# Design review: an antibody Fv against an Omp19 domain protein

The target is the alkaline proteinase inhibitor/outer membrane lipoprotein Omp19 domain-containing protein from Alphaproteobacteria.

Target sequence: MKWAAVMAVAMAISSAASGQTLKLMDLVDPAMLKDIYGAWELQDAKGRKRCRVVLKSESTIGGSQIDVAKDCARTFPVMDEIAAWRLYEGWTIGFADATRKLRIRFSTPDNRYVAEPETDGIFTIVKK

Starting Fv, with each chain numbered sequentially: VH: EVKLEESGGGLVQPGRSMKLSCVASGFDFSEDAMNWVRQSPEKGLEWIAQILSKDFGYETYYSDSVKGRFTISRDDSKSSVYLQMKNLRSEDMGIYYCTWEGVESTNWGQGTSVTVSS VL: DVVMTQTPLSLPVSLGDQASISCRSSQSFLNRYDLILLHWYLQKPGQSPKLLIHRVSDRASGVPDRFSGSGSGTDFTLKISRVEAEDLGVYFCSQATQLPFTFGGGTKLELK

Computed backbone of the complex, before any changes:
Amino acid sequence: MKWAAVMAVAMAISSAASGQTLKLMDLVDPAMLKDIYGAWELQDAKGRKRCRVVLKSESTIGGSQIDVAKDCARTFPVMDEIAAWRLYEGWTIGFADATRKLRIRFSTPDNRYVAEPETDGIFTIVKK
Amino acid sequence: EVKLEESGGGLVQPGRSMKLSCVASGFDFSEDAMNWVRQSPEKGLEWIAQILSKDFGYETYYSDSVKGRFTISRDDSKSSVYLQMKNLRSEDMGIYYCTWEGVESTNWGQGTSVTVSS
Amino acid sequence: DVVMTQTPLSLPVSLGDQASISCRSSQSFLNRYDLILLHWYLQKPGQSPKLLIHRVSDRASGVPDRFSGSGSGTDFTLKISRVEAEDLGVYFCSQATQLPFTFGGGTKLELK
């Protein structure tokens, strides 16, 4: 068993993620979209706070329609302001407010969707 | 404190061109959509154009009254939004405001006057 | 397009009066009802419009308690409980929920 030590390190990841312009996915395979549409759950880092959203295919200004559970804003106040979702290249899910401003992005650095920024304690979104 | 300052208005003849500028400060300009709204005695307040942030690919939207003649653009490094107006008509006359819409508040500049006169 | 109809066009008052201004939309908004971006502005002579009420009922920073906004569906109201001299000017409602953004025609609040 020969493990060459690795490398160099991971600092480039942080700066690339924080500074990059997101690119909208121009052409999305319908089969891949089936895995994205539907019910998801927002969770904090410890999994103690939870609330539900539905990512829909219907268009709206700023992206696609999102249904936010009525009590979600008590758990995560920013969700009172979310009006649309979008899919970006690199399988990043973005949540936008009614003023067409991106408020939260969920990226898959560890094979799960992790929030950037971590707004109101929202750490992850999980497909149900 | 959010501030929006328009410039570039003045007197112009019908069919000519004019470019308006707006400089923003007091917020993270690069993350927000920006708008132009005009005000005239005959039509009142009228939304003209919107440009989205880089997170939305700088997508642009126009009112039907100016589509094809006006172009909104932005330069995030200068915190600036622009309105290029071509083939101006008398009905384009008015005060032009640069505006910002947020979920907690809105902000308007002081306006720049555009007079279209032969 | 969502047409915003504002009444009255002119509202003469005495100082200390209560005032009420109506704004009606030509249709219900197509987005979530709790995300209605219906705003009220006051414009004084020589100035740009200044935000009074954000999102139907939320007073903007520095706006006195005598201003209140309410409404739902297609009907929205701005109330001033005791008009002061600094309240005189033209009031506009607006919607920024759907493109194109649209504005009411204005209500001039003026002394009798």

All structures and effects on binding here are computed predictions, untested by experiment.

## The heavy chain around target Lys101

Trial 1 makes heavy-chain F56S in CDR-H2, where Phe56 nestles against target Gly62, Arg86, Ala96, Arg100, Lys101 and Leu102. In predicted binding, the starting design has a large advantage and remains the baseline. The variant cannot be placed reliably on the target, probably because serine is too small and polar to fill the space the ring leaves.

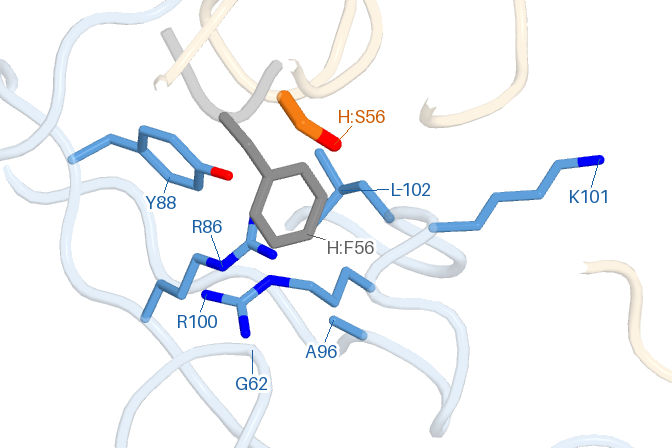
Heavy-chain F56S, with the old side chain in gray, the new one in orange and target residues, including Arg86, Arg100 and Leu102, in blue. In every panel, a dashed line is a polar contact in that particular model; the text counts only contacts that most of the models share.

Trial 2 makes heavy-chain D32H in CDR-H1, where Asp32 lies against target Lys101 and forms a salt bridge with it. Following this mutation, the Fv is expected to bind more tightly, and it becomes the baseline. His32 keeps the packing, while heavy-chain Glu31 now touches the lysine and takes over the salt bridge. Light-chain Arg32 loses a hydrogen bond to the backbone of target Ile82. The gain may come from sharing the lysine between a ring and a neighboring acid.

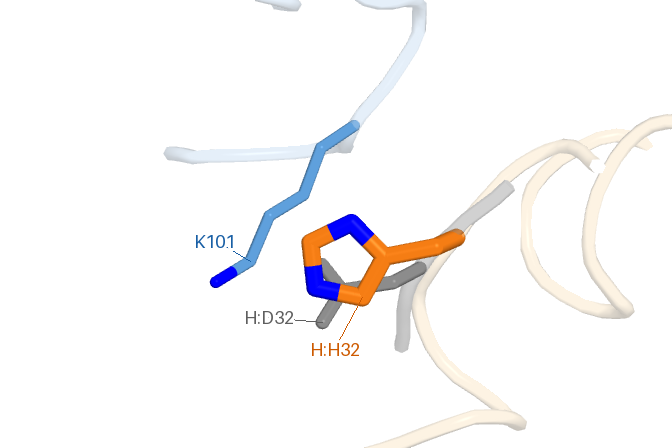
Heavy-chain D32H beside target Lys101.

## The light chain and CDR-H3 around target Asp80, Glu81 and Thr99

Trial 3 combines heavy-chain A33S and G102D with light-chain D34S. Both heavy-chain residues graze target Thr99, Ala33 also brushes target Arg100, and light-chain Asp34 sits near the like charge of target Asp80. In the models, the set appears to boost binding, and all three mutations carry forward. Ser34 hydrogen-bonds to the side chain and backbone of target Asp80, and heavy-chain Gln50 replaces light-chain Ala96 as a hydrogen-bond partner of target Arg100. Trading repulsion for hydrogen bonds is a plausible reason, though D34S is not tested alone.

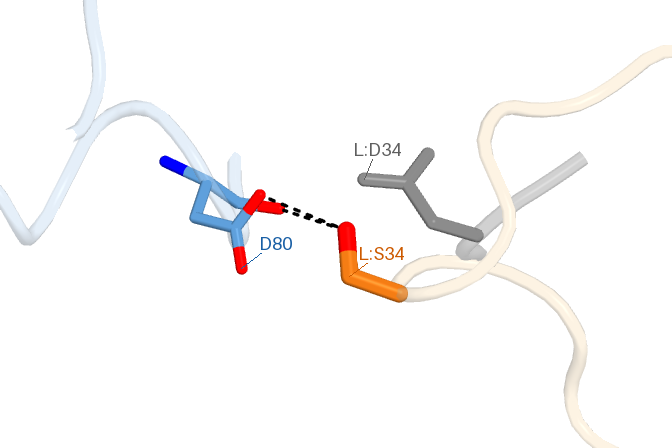
Light-chain D34S beside target Asp80.

Trial 4 pairs heavy-chain D102L with light-chain L99R. Asp102 only skims target Thr99, while Leu99 in CDR-L3 rests on target Ile61. The variant is predicted to be a far worse binder than the baseline and is dropped. No reliable pose emerges. Forcing a charge against isoleucine could be responsible, but the heavy-chain mutation may also contribute.

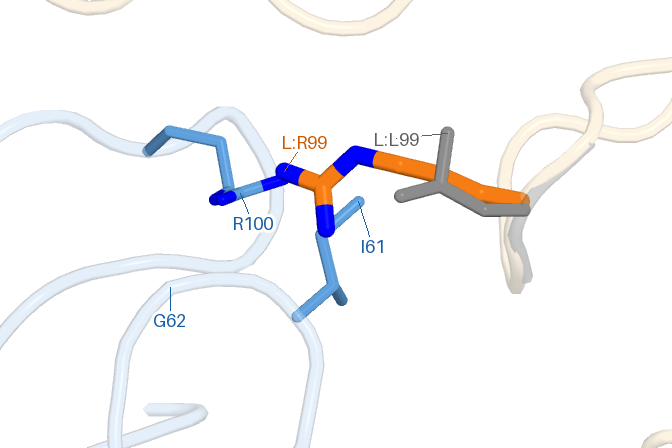
Light-chain L99R, overlaid on the baseline pose, with target Ile61, Gly62 and Arg100.

Trial 5 makes heavy-chain S33R with light-chain L35H and L99I. Ser33 lightly touches target Thr99 and Arg100, Leu35 covers target Glu81, Ile82 and Ala83, and Leu99 meets target Ile61. Relative to the baseline, the set is predicted to be highly detrimental to binding and is discarded. Without a dependable pose the cause is uncertain, although arginine could crowd or repel target Arg100, and histidine may pack less well than leucine.

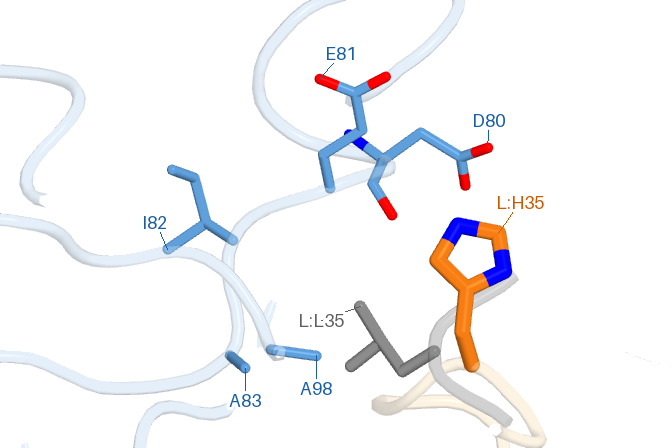
Light-chain L35H, overlaid on the baseline pose, with target Asp80 through Ala83 and Ala98.

Trial 6 brings heavy-chain E31D and V103Y together with light-chain T97V. Glu31 forms the salt bridge to target Lys101, Val103 contacts target Glu81 and Asp97, and Thr97 grazes target Ile61. The predicted binding advantage goes to the variant, which becomes the baseline. Asp31 gives up the salt bridge, Tyr103 packs against target Glu81 alone, and Val97 remains peripheral. These contacts do not explain the gain, though a broad ring may cover the glutamate better.

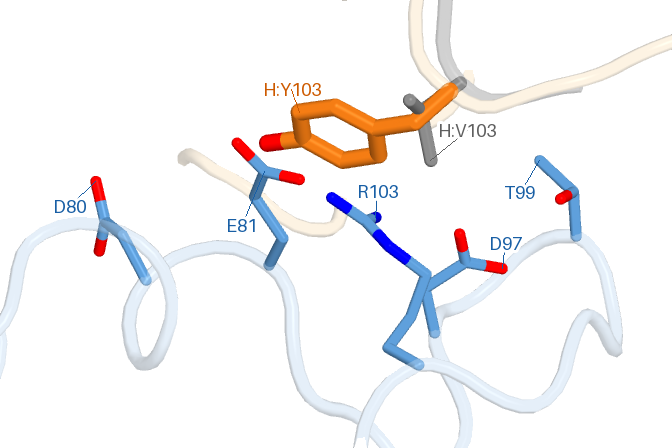
Heavy-chain V103Y among target Asp80, Glu81, Asp97, Thr99 and Arg103.

## The edges of the heavy-chain footprint

Trial 7 combines heavy-chain D31G and D55I with light-chain R32K and L99V. Asp31 brushes target Lys101, while Asp55 touches target Leu102 and makes a backbone hydrogen bond to target Tyr88. Arg32 rests on target Val68 and hydrogen-bonds to the target backbone at Met79, Asp80 and Ile82, and Leu99 contacts target Ile61. With these mutations, the Fv is expected to bind much less tightly, so the baseline stands.

Ile55 and Val99 retain their predecessors' contacts, but Lys32 has no stable partner. Heavy-chain Lys54 and Phe56 also lose their packing against target Thr21 and Arg86, respectively. R32K is a leading suspect, since lysine cannot reproduce arginine's spread of hydrogen-bond donors, but its effect is not isolated.

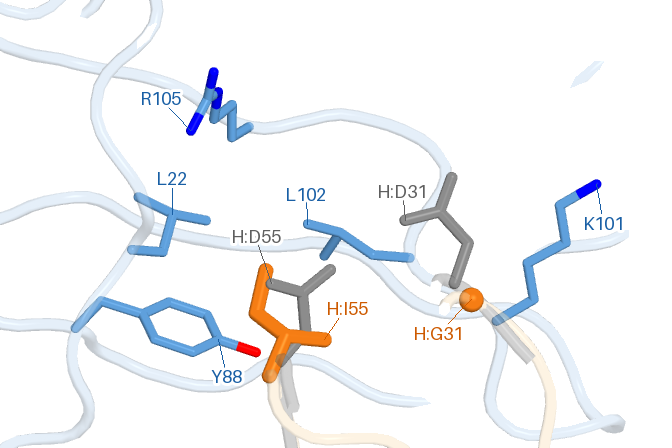
Heavy-chain D55I and D31G with target Leu22, Tyr88, Lys101, Leu102 and Arg105.

Trial 8 makes heavy-chain G57L, D102G and Y103Q. Gly57 and Asp102 skim target Leu24 and Thr99, respectively, and Tyr103 lies against target Glu81. As modeled, the set appears to compromise binding and is not kept. Leu57 gains packing against target Leu24, but neither Gly102 nor Gln103 holds a lasting contact. The loss in CDR-H3 may outweigh the gain in CDR-H2.

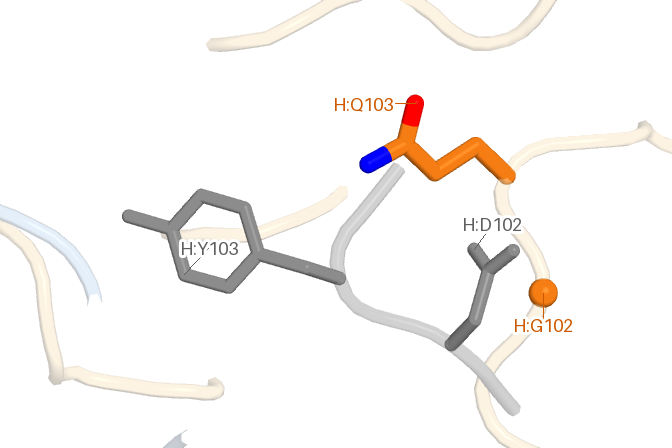
Heavy-chain Y103Q and D102G, with the baseline overlaid on the variant's pose and no target residue near enough to draw.

Trial 9 makes heavy-chain D31A, E101G and D102T with light-chain L37V. Asp31 and Asp102 have only glancing contacts, whereas Glu101 sits against target Thr99 and Leu37 against target Ala98. The variant is computed to be a much poorer binder than the baseline and is set aside. Its placement is unresolved, but shortening both packing residues may leave this target loop unsupported.

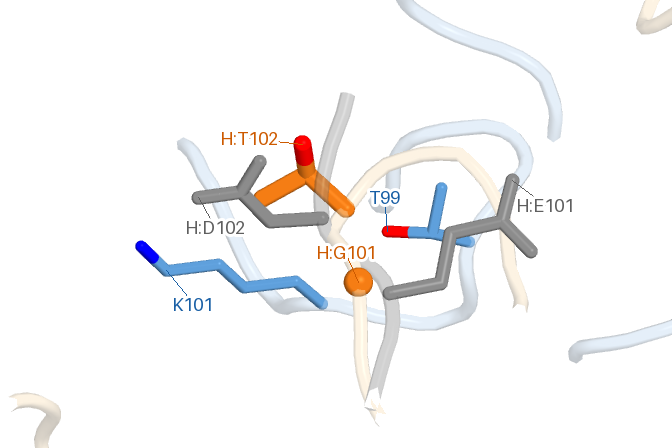
Heavy-chain D102T and E101G, overlaid on the baseline pose, with target Thr99 and Lys101.

Trial 10 pairs heavy-chain M34I and G57D. Met34 has no persistent target contact, and Gly57 just reaches target Leu24. The pair is predicted to be roughly neutral for binding, and the baseline is unchanged. Neither new side chain engages the target, which fits the outcome. Heavy-chain Gln50 loses its hydrogen bond to target Arg100 at no evident net cost.

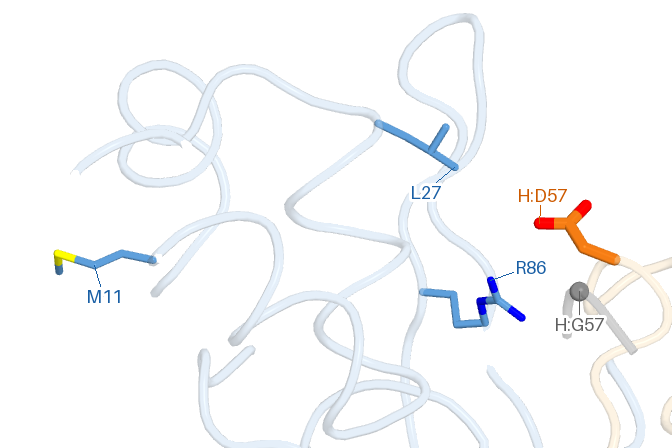
Heavy-chain G57D with target Met11, Leu27 and Arg86.

## CDR-H2 and CDR-H3 against target Arg86 and Glu81

Trial 11 makes heavy-chain F56M and E104K. Phe56 lies among target Gly62, Arg86, Ala96 and Arg100 through Leu102, while Glu104 is close to another acid, target Glu81. Against the baseline, predicted binding favors the variant, and both mutations are adopted.

Met56 keeps the ring's partners except target Lys101 and adds a backbone hydrogen bond to target Arg86. Lys104 makes no stable contact. Heavy-chain Ser33 gains a hydrogen bond to the backbone of target Thr99, while light-chain Ser34 loses its bond to the side chain of target Asp80. Methionine probably supplies the hydrophobic bulk that serine lacks, and E104K may relieve repulsion. Either could account for the gain.

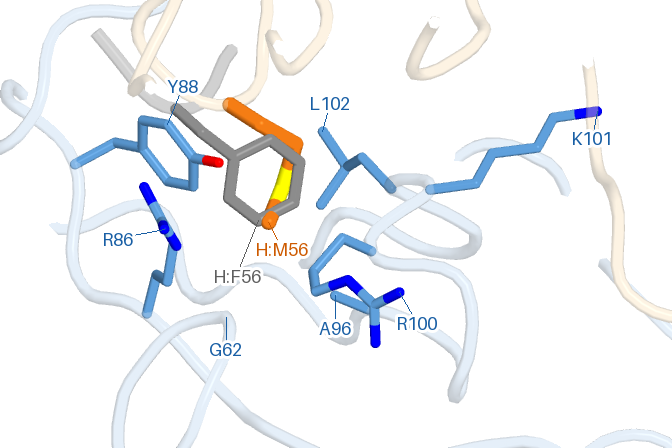
Heavy-chain F56M among target residues including Gly62, Arg86, Ala96, Arg100 and Leu102.

Trial 12 makes heavy-chain D31Y and Y103W, where Asp31 grazes target Lys101 and Tyr103 covers target Glu81. Following these mutations, the Fv is expected to bind about as tightly as the baseline, which stays in place. Both new residues repeat the old contacts, suggesting that position 103 accepts either aromatic ring.

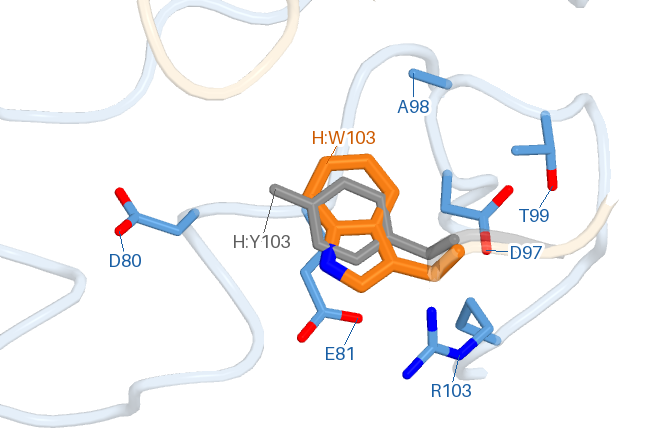
Heavy-chain Y103W with target residues including Glu81, Asp97 and Ala98.

Trial 13 pairs heavy-chain Y103L with light-chain V97T. Tyr103 rests on target Glu81, and Val97 brushes target Ile61. In the models, the pair appears to weaken binding and is dropped. Leu103 reaches target Glu81, Asp97 and Thr99, and Thr97 stays marginal, so the contacts alone do not explain the loss. A preference for an aromatic at heavy-chain 103 fits every trial there, but reversing the earlier light-chain mutation could matter too.

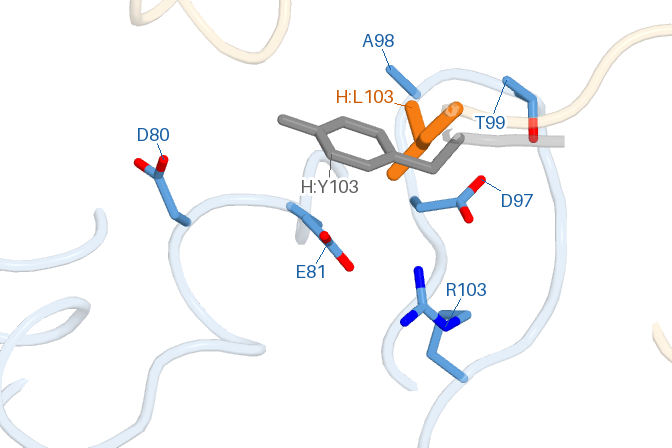
Heavy-chain Y103L with target residues including Glu81, Asp97 and Thr99.

## Light-chain packing and the interface rim

Trial 14 combines heavy-chain S33T with light-chain L35W and F101W. Ser33 hydrogen-bonds to the backbone of target Thr99, Leu35 contacts target Glu81, Ala83 and Ala98, and Phe101 lies against target Ile61. The variant is predicted to be a far weaker binder than the baseline and is discarded.

Thr33 preserves the hydrogen bond, but Trp35 keeps only target Ala98 and Trp101 leaves target Ile61. Light-chain Arg32 also loses its contacts with target Val68, Met79 and Asp80. The tryptophans may be too bulky to let the light chain seat closely.

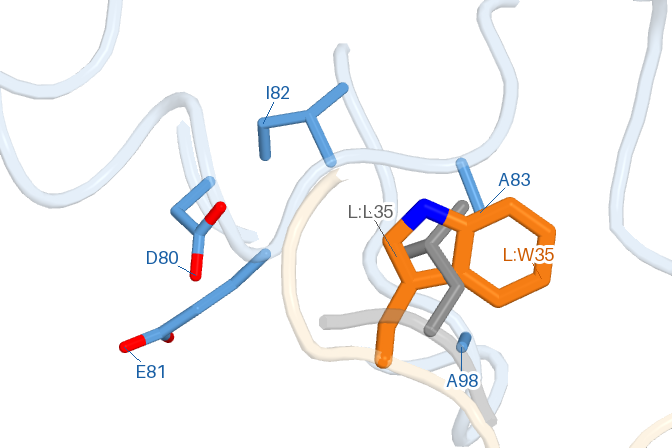
Light-chain L35W with target Asp80 through Ala83 and Ala98.

Trial 15 makes heavy-chain G57D and T106E with light-chain D58N and A96G. Ala96 skims target Arg100, and the other three have no regular target contact. Relative to the baseline, the set is predicted to benefit binding, and all four mutations carry forward. The only new contact is between Asp57 and target Leu24. Because G57D is also part of the neutral pair in trial 10, the source of the gain is unclear.

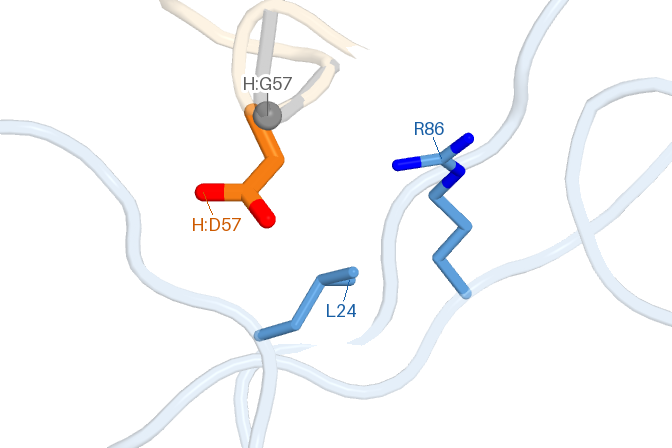
Heavy-chain G57D with target Leu24 and Arg86.

Trial 16 makes light-chain F101W alone, replacing the CDR-L3 ring that rests on target Ile61. The predicted binding advantage lies with the baseline, which is retained. Trp101 finds no stable contact, and heavy-chain Tyr61 also comes away from target Ile61. The larger ring probably disrupts a hydrophobic cluster formed by both chains. The milder loss than in trial 14 suggests that the other mutations there add to the damage, although the baselines differ.

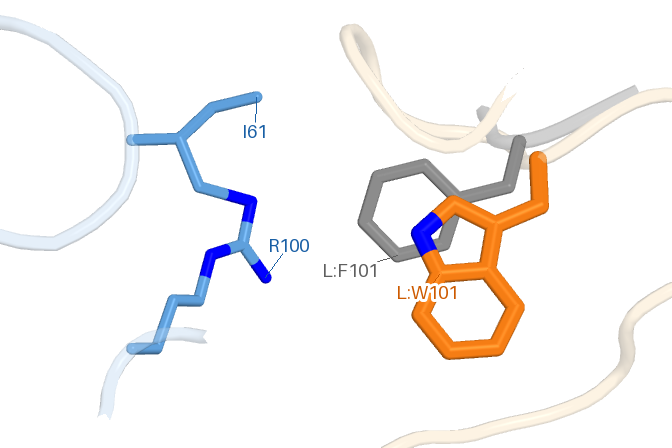
Light-chain F101W with target Ile61 and Arg100.

## The whole interface

The best design overall comes from trial 15 and is predicted to bind far better than the start, with a confidently modeled interface. It carries heavy-chain E31D, D32H, A33S, F56M, G57D, G102D, V103Y, E104K and T106E, with light-chain D34S, D58N, A96G and T97V.

Final Fv: VH: EVKLEESGGGLVQPGRSMKLSCVASGFDFSDHSMNWVRQSPEKGLEWIAQILSKDMDYETYYSDSVKGRFTISRDDSKSSVYLQMKNLRSEDMGIYYCTWEDYKSENWGQGTSVTVSS VL: DVVMTQTPLSLPVSLGDQASISCRSSQSFLNRYSLILLHWYLQKPGQSPKLLIHRVSNRASGVPDRFSGSGSGTDFTLKISRVEAEDLGVYFCSQGVQLPFTFGGGTKLELK

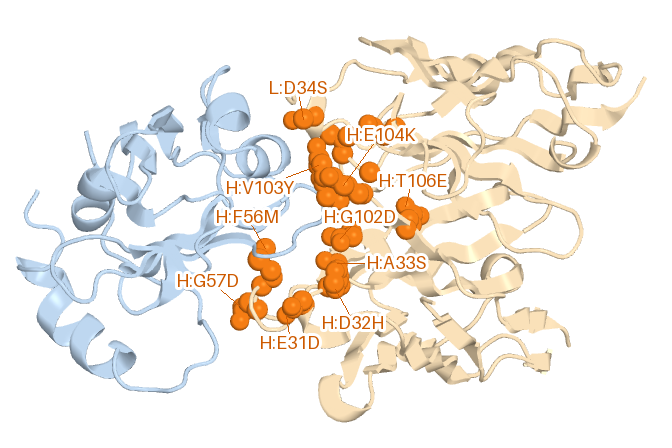
The final complex, with the target in pale blue, the binder in pale orange and side chains that differ from the start as orange spheres.

On the heavy chain, the predictions favor a large hydrophobic residue, methionine or phenylalanine, at position 56 among target Arg86, Ala96, Arg100 and Leu102. They prefer histidine to aspartate at heavy-chain 32, beside target Lys101. Combined mutations also point toward an aromatic at heavy-chain 103 against target Glu81, and toward keeping heavy-chain Ser33 and Glu101 at target Thr99.

On the light chain, they favor Phe101 against target Ile61. With less direct support, they favor Leu99 alongside it, Arg32 for hydrogen bonds to the target backbone, a small polar residue at 34, and leucines at 35 and 37 for close packing.

The predictions argue against serine at heavy-chain 56 and tryptophan at light-chain 101, each tested alone. More tentatively, they disfavor rings at light-chain 35, a positive charge at light-chain 99, and acids at light-chain 34 or heavy-chain 104, which face target Asp80 and Glu81.